Interviewer: The starting design is a nanobody against a YunC family protein from Desulfonatronospira sp.

The target sequence is: MEECGQVIIDGKTYRYVDFPTPRTKLLVIRGGKGILGCGYFNMSVAEKIDEALAIVRGVQSVEDMLEAEVRKVSPAARELGVTPGMTGRQAMQLMA

The nanobody sequence is: QVQLVESGGGLVQAGGSLRLSCAVSGRTDSLSKDGWFRQAPGKEREFVAGINIKSEVLYVADSAKGRFTISRDNAKNSVYLQMDSLKPEDTALYYCAARLKSSTSTSLRESGFDYWGQGTQVTVSS

How does it sit?

Designer: Numbering sequentially along each chain, nanobody Leu58 and Val60 pair backbone to backbone with a target strand, at Ile8 and Gln6. Nanobody Lys33, Asn52 and Tyr59 converge on Glu63 in a target helix, while Thr106 in CDR3 reaches target Lys25 and Gln60. All structures and binding effects here are computed, and would take experiments to confirm.

Interviewer: What happens with the nanobody edits Ser55→Ile, Val57→Ile and Arg109→Gly?

Designer: In CDR2, Ser55 makes a backbone hydrogen bond to target Arg89, and Val57 rests against target Ile9 and Leu66. Arg109 in CDR3 grazes target Glu2. Predicted affinity rises, so this candidate becomes the reference, the design that edits build on and are compared with. Ile55 keeps the bond and adds target Glu63 and Glu67, Ile57 adds target Val7 and Glu63, and Gly109 has no stable contact. Fuller packing probably helps, though the three effects aren't separated.

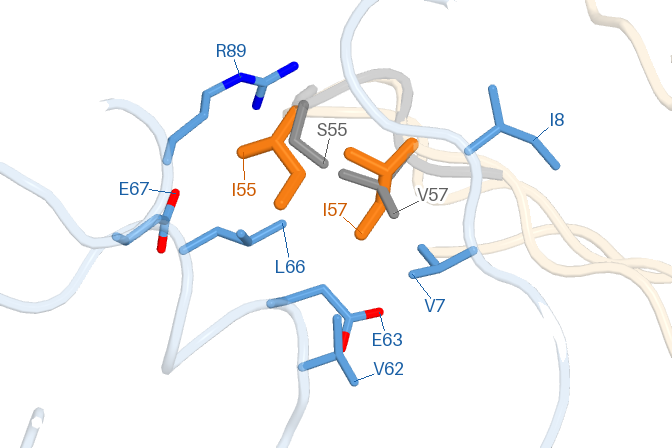
Ser55→Ile and Val57→Ile, with old side chains gray, new ones orange, and target residues including Val7, Glu63, Leu66 and Glu67 blue. Dashes in these pictures mark polar contacts in a single prediction; only those that persist from model to model count as bonds in the text.

Interviewer: What about Ile55→Asn?

Designer: Ile55 lies against Glu63 and Glu67 on the target helix. Predicted affinity falls sharply, and no reliable binding arrangement emerges. A polar amide may be a poor substitute for hydrocarbon against the glutamates' carbon stems.

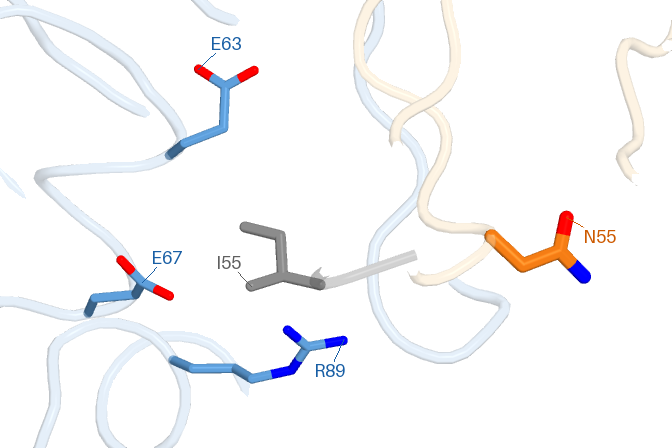
Ile55→Asn overlaid on the reference pose, near target Glu63, Glu67 and Arg89.

Interviewer: And Ile55→Thr with Leu58→Glu and Ser105→Asn?

Designer: Ile55 covers that helix, Leu58 meets target Ile8, and Ser105 has no regular partner. Here predicted affinity falls. Thr55 only brushes target Glu67 and Arg89, and neighbouring Ile57 loses target Ile9 and Glu63. Glu58 preserves the strand contacts, and Asn105 stays free. Thinner packing is a plausible cause, but the added charge could also matter.

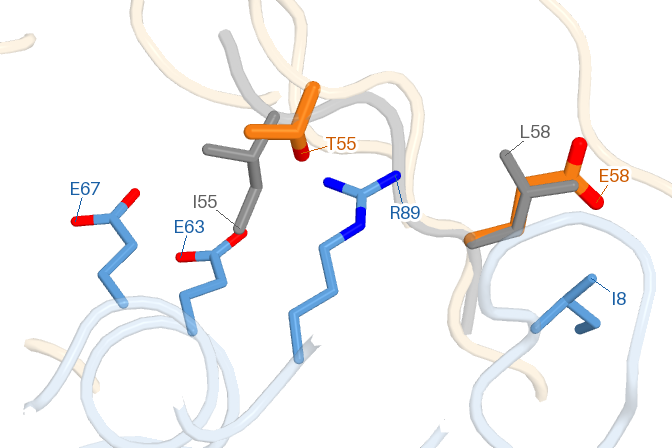
Ile55→Thr and Leu58→Glu, with target Ile8, Glu63, Glu67 and Arg89.

Interviewer: How does Thr106→Asn fare?

Designer: Thr106 hydrogen-bonds to target Lys25 through both backbone and side chain, and to the backbone of target Gln60, which it also leans on. Predicted affinity falls. Asn106 touches target Ser61 and makes none of those bonds, suggesting that the exact placement of the hydroxyl matters.

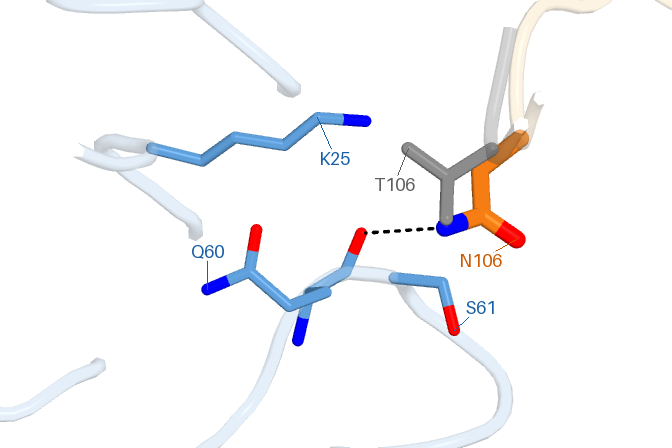
Thr106→Asn beside target Lys25, Gln60 and Ser61.

Interviewer: What do Lys33→Arg and Leu108→Tyr do?

Designer: Lys33 in CDR1 forms a salt bridge with target Glu63, and Leu108 in CDR3 skims target Glu2 and Tyr16. With this pair, predicted affinity falls. Yet Arg33 keeps the bridge, and Tyr108 presses on target Tyr16 and Asp18, hydrogen-bonding to the latter and to the backbone of target Val62. Nanobody Thr106 loses its bond to target Gln60, so the new contacts may disturb an existing fit.

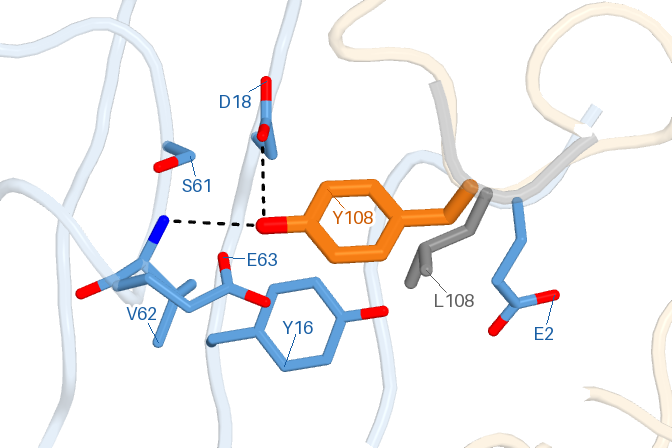
Leu108→Tyr among target Glu2, Tyr16, Asp18 and Val62.

Interviewer: And Leu58→Ile?

Designer: Leu58 has a backbone bond and packing with target Ile8. Predicted affinity is essentially unchanged, and the reference stays. Ile58 retains both contacts, as one might expect where much of the interaction runs through the backbone.

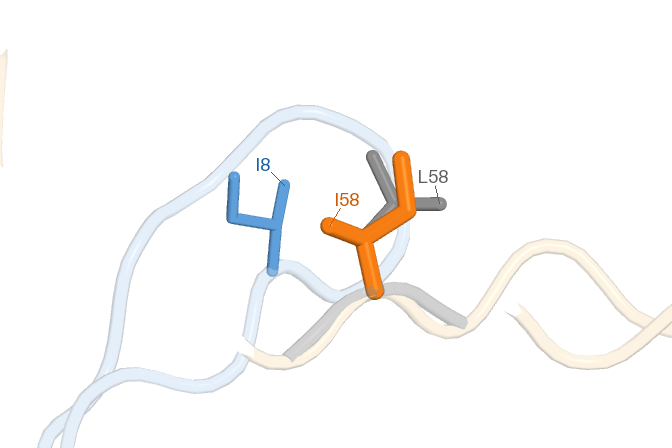
Leu58→Ile next to target Ile8.

Interviewer: What comes of Ile55→Thr, Ile57→Leu and Tyr59→His together?

Designer: The isoleucines cover the target helix, with Ile57 also reaching the strand. Tyr59 nestles among target Val7, Tyr16, Val62 and Glu63, hydrogen-bonding to that glutamate. Predicted affinity falls steeply, and the candidate cannot be placed with confidence. The central packing is probably disrupted, though no single edit can be blamed.

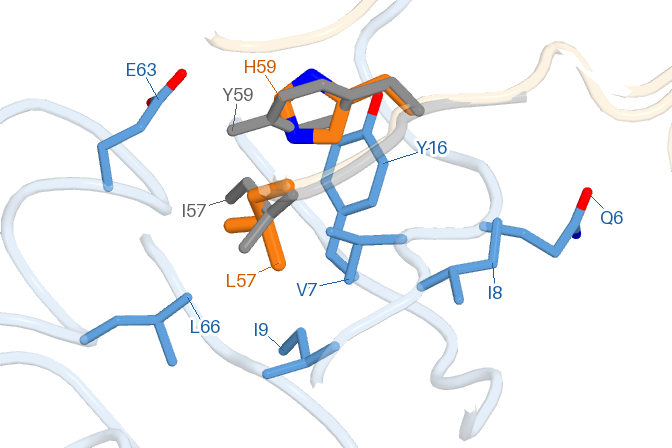
Ile57→Leu and Tyr59→His overlaid on the reference pose, near target Val7, Tyr16, Glu63 and Leu66.

Interviewer: What about Tyr59→Asn alone?

Designer: Tyr59 spans the target's strands and helix. There is a large fall in predicted affinity, with no dependable pose. Asparagine can hydrogen-bond, but likely lacks the ring's reach and packing surface.

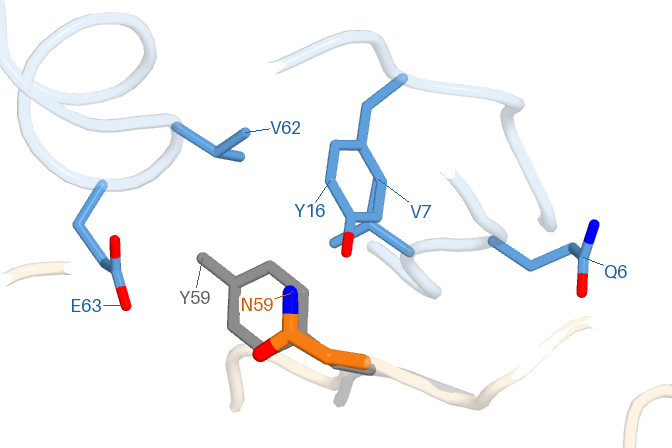
Tyr59→Asn superimposed on the reference pose, with target Val7, Tyr16, Val62 and Glu63.

Interviewer: And Thr106→Ile?

Designer: Thr106 supplies the hydrogen bonds to target Lys25 and Gln60. Predicted affinity falls sharply. Ile106 lies against both residues but keeps only its backbone bond to the lysine. Isoleucine branches as threonine does, so the missing hydroxyl is a likely cause, perhaps along with the added bulk.

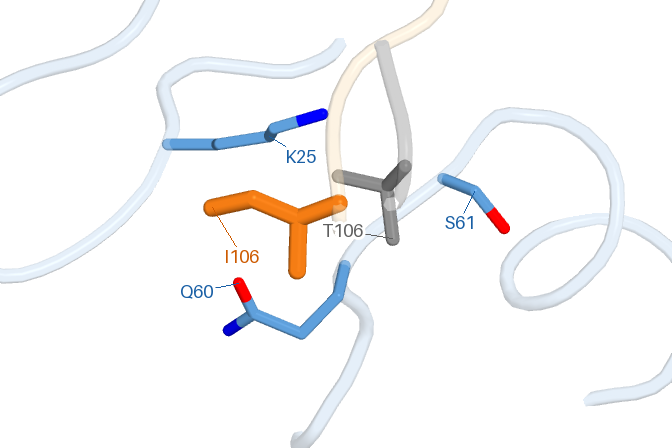
Thr106→Ile with target Lys25, Gln60 and Ser61.

Interviewer: How about Lys33→Tyr, Ile57→Val and Gly109→Ser?

Designer: Lys33 pairs with target Glu63, Ile57 contacts target Val7, Ile9, Glu63 and Leu66, and Gly109 is unengaged. This candidate's predicted affinity falls. Tyr33 cannot form the salt bridge, Val57 makes only glancing contacts, and Thr106 loses its packing against target Gln60. Ser109 reaches target Met1, which apparently doesn't compensate.

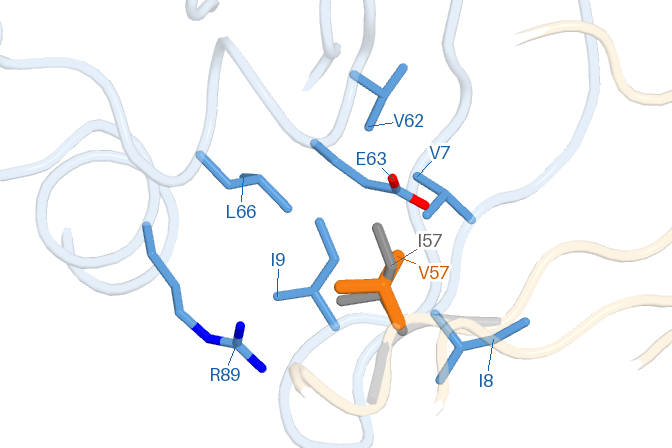
Ile57→Val amid target Val7, Ile9, Glu63 and Leu66.

Interviewer: What does Ile57→Tyr give?

Designer: Ile57 sits between the target strand and helix, next to target Leu66. Predicted affinity falls a long way, and the nanobody's placement becomes uncertain. The ring is probably too large for that space.

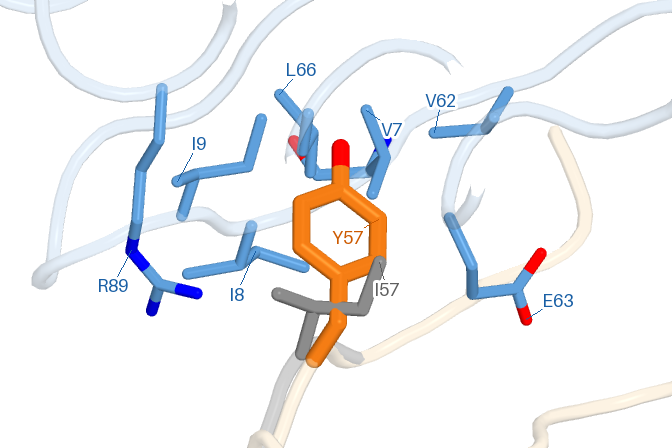
Ile57→Tyr overlaid on the reference pose, near target Val7, Ile9, Glu63 and Leu66.

Interviewer: And Thr104→Lys with Ser105→Asn?

Designer: Neither CDR3 residue holds a lasting contact with the target. Predicted affinity rises, making this the reference. The new residues don't engage the target either, while Ile57 loses target Ile9 and framework Asp62 loses a hydrogen bond to target Gln6. The contacts don't explain the gain, although loop shape or charge might.

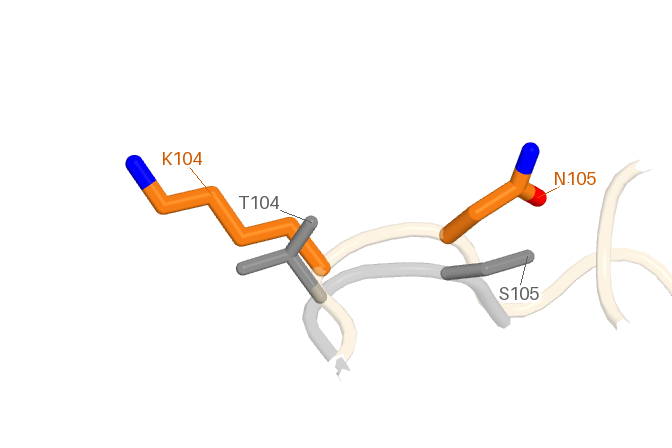
Thr104→Lys and Ser105→Asn, with no target residue near enough to show.

Interviewer: What follows from Leu58→Ile, Tyr59→Ile and Gly109→Glu?

Designer: Leu58 pairs with target Ile8, Tyr59 fills its site by target Glu63, and Gly109 now grazes target Glu2. Predicted affinity falls. Ile58 keeps its contacts and Glu109 meets target Met1, but Ile59 loses target Val62 and the hydrogen bond to target Glu63. Nanobody Ile55 and Ile57 also leave that glutamate, and Thr106 drops a bond to target Lys25. These losses seem to outweigh a new salt bridge from nanobody Lys54 to target Glu67.

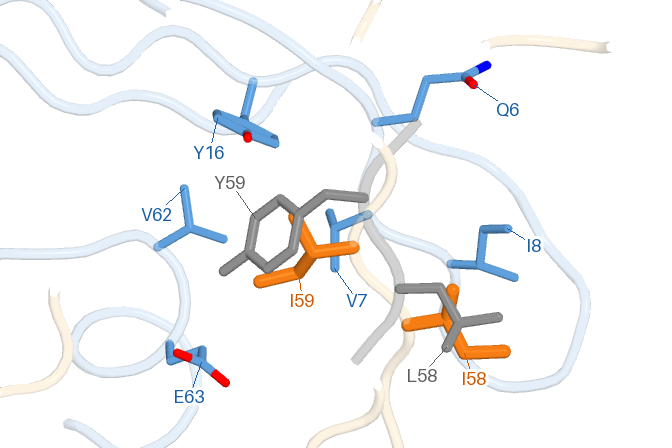
Leu58→Ile and Tyr59→Ile, with target Val7, Ile8, Tyr16 and Glu63.

Interviewer: What about Ile57→Val with Leu58→Phe?

Designer: Ile57 now rests on target Glu63 and Leu66, and Leu58 on target Ile8. The fall in predicted affinity is large. Phe58 maintains the strand contacts, but Val57 scarcely reaches the target. Nanobody Asn52 and Ile55 lose their packing against target Glu63, and Tyr59 loses target Tyr16. CDR2 appears to loosen, even though nanobody Arg99 gains a salt bridge to that glutamate.

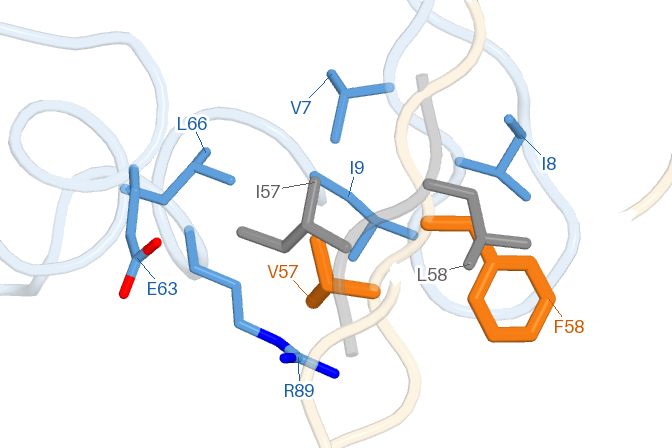
Ile57→Val and Leu58→Phe beside target Val7, Ile8, Glu63 and Leu66.

Interviewer: And Ile57→Val by itself?

Designer: Ile57 starts from the same helix contacts. Predicted affinity falls, though less than with the pair. Val57 touches target Ile9 and Leu66 but not Glu63, and the same neighbouring contacts disappear. Isoleucine's extra carbon seems to help seat CDR2, and Phe58 probably adds a penalty in the paired candidate.

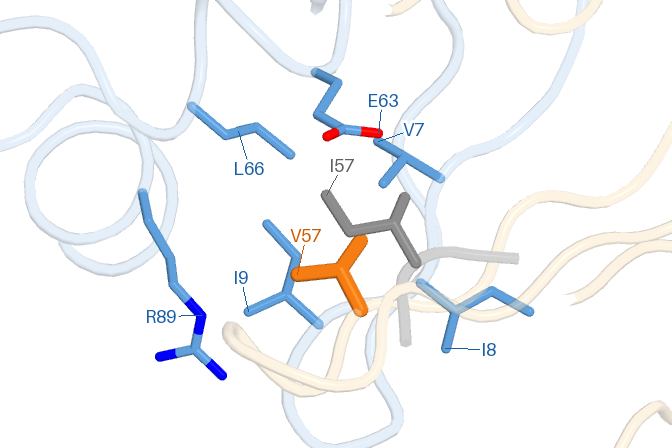
Ile57→Val with target Ile9, Glu63 and Leu66.

Interviewer: How does Tyr59→Val do?

Designer: Tyr59 contacts target Val7, Tyr16, Val62 and Glu63. Predicted affinity falls steeply, leaving no trustworthy pose. A small hydrophobic side chain apparently cannot stand in for the ring and its hydroxyl.

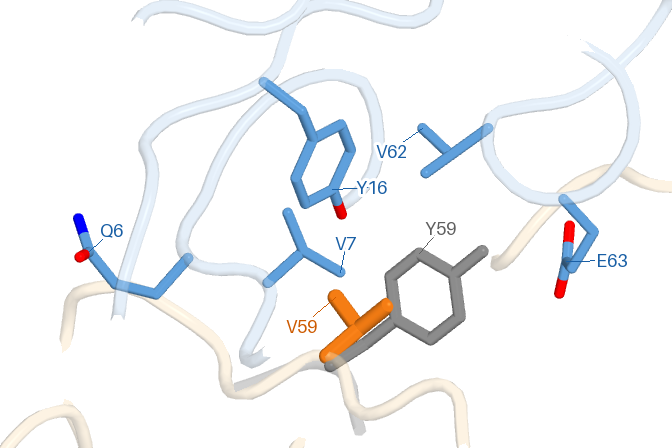
Tyr59→Val superimposed on the reference pose, near target Val7, Tyr16, Val62 and Glu63.

Interviewer: What about Leu58→Lys?

Designer: Leu58 lies along target Ile8, bonded backbone to backbone. Predicted affinity rises, and this candidate becomes the reference. Lys58 keeps both contacts. The only addition is framework Lys65 approaching the like-charged target Arg15, which doesn't explain a gain. Positive charge might suit the acidic residues around this site, but Lys58 shows no salt bridge.

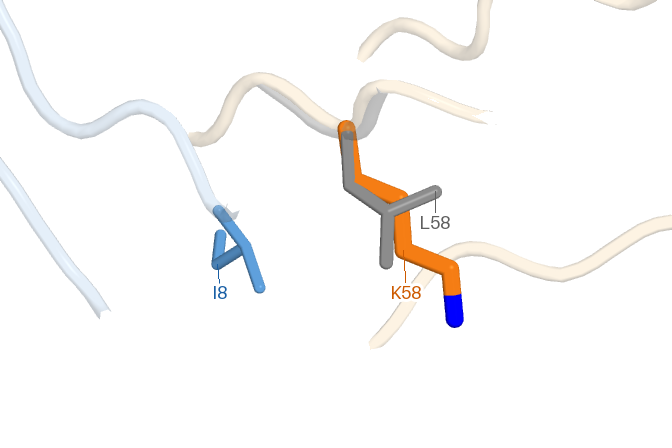
Leu58→Lys alongside target Ile8.

Interviewer: And Asp34→Asn with Glu56→Gly?

Designer: Neither Asp34 in CDR1 nor Glu56 in CDR2 consistently touches the target. Predicted affinity falls. The replacements stay unengaged, and Ile57 even gains target Val7 and Ile9, so the contacts offer no clear reason.

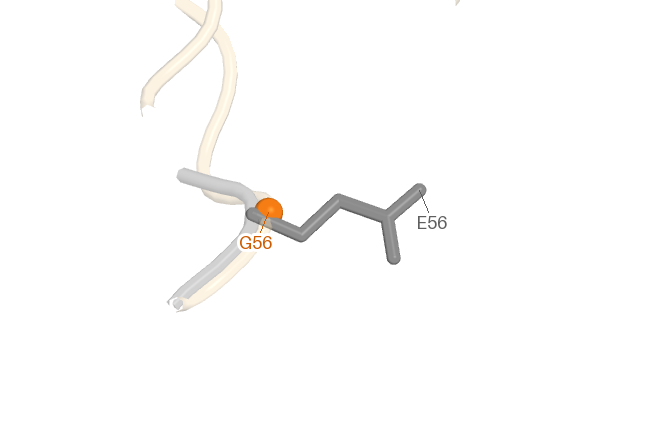
Glu56→Gly, with no target residue close enough to draw.

Interviewer: What does Glu56→Gly do alone?

Designer: Glu56 has no stable target partner, and again predicted affinity falls, so the edit at position 34 isn't needed for a loss. Gly56 has no partner either, while Ile57 gains target Val7. Glycine may make the backbone between Ile55 and Ile57 too flexible.

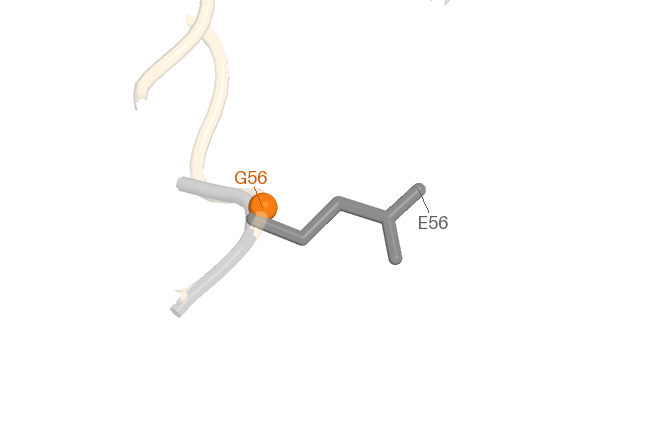
Glu56→Gly as a single edit, with no target residue within drawing range.

Interviewer: Which design comes out best overall?

Designer: The Leu58→Lys candidate, which also carries Ser55→Ile, Val57→Ile, Thr104→Lys, Ser105→Asn and Arg109→Gly. Its predicted affinity is far above the starting design's, and its interface is confidently modelled.

Its sequence is: QVQLVESGGGLVQAGGSLRLSCAVSGRTDSLSKDGWFRQAPGKEREFVAGINIKIEIKYVADSAKGRFTISRDNAKNSVYLQMDSLKPEDTALYYCAARLKSSKNTSLGESGFDYWGQGTQVTVSS

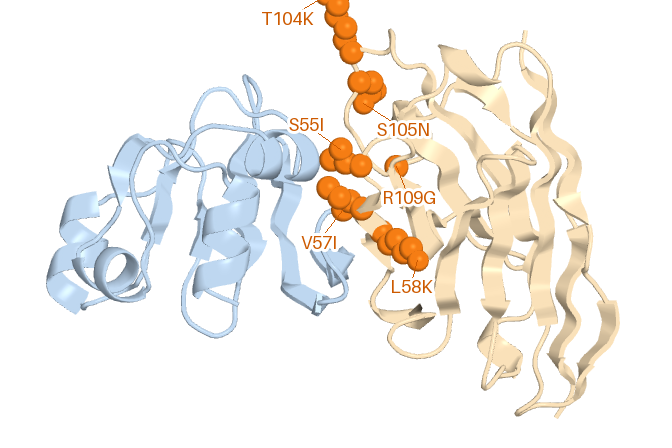
The whole final complex, with the target pale blue, the nanobody pale orange, and side chains that differ from the start as orange spheres.

Interviewer: So what does this target want from a binder?

Designer: The predictions favor backbone pairing from nanobody positions 58 and 60 to the target strand, with close packing around target Glu63. That means isoleucine at 55 and 57, tyrosine at 59 for both ring and hydroxyl, and probably Lys33 for its salt bridge, though that residue is never edited alone. In CDR3, they favor the small hydroxyl-bearing Thr106 facing target Lys25 and Gln60. Nanobody position 58 tolerates isoleucine and does best with lysine, and the Lys104 and Asn105 pair helps for reasons the contacts don't reveal.

They disfavor asparagine at 55, a smaller or much bulkier residue at 57, small replacements for Tyr59, loss of the hydroxyl at 106, and glycine at 56. Extra contacts at the edge of the site aren't predicted to pay when existing ones are lost along the way.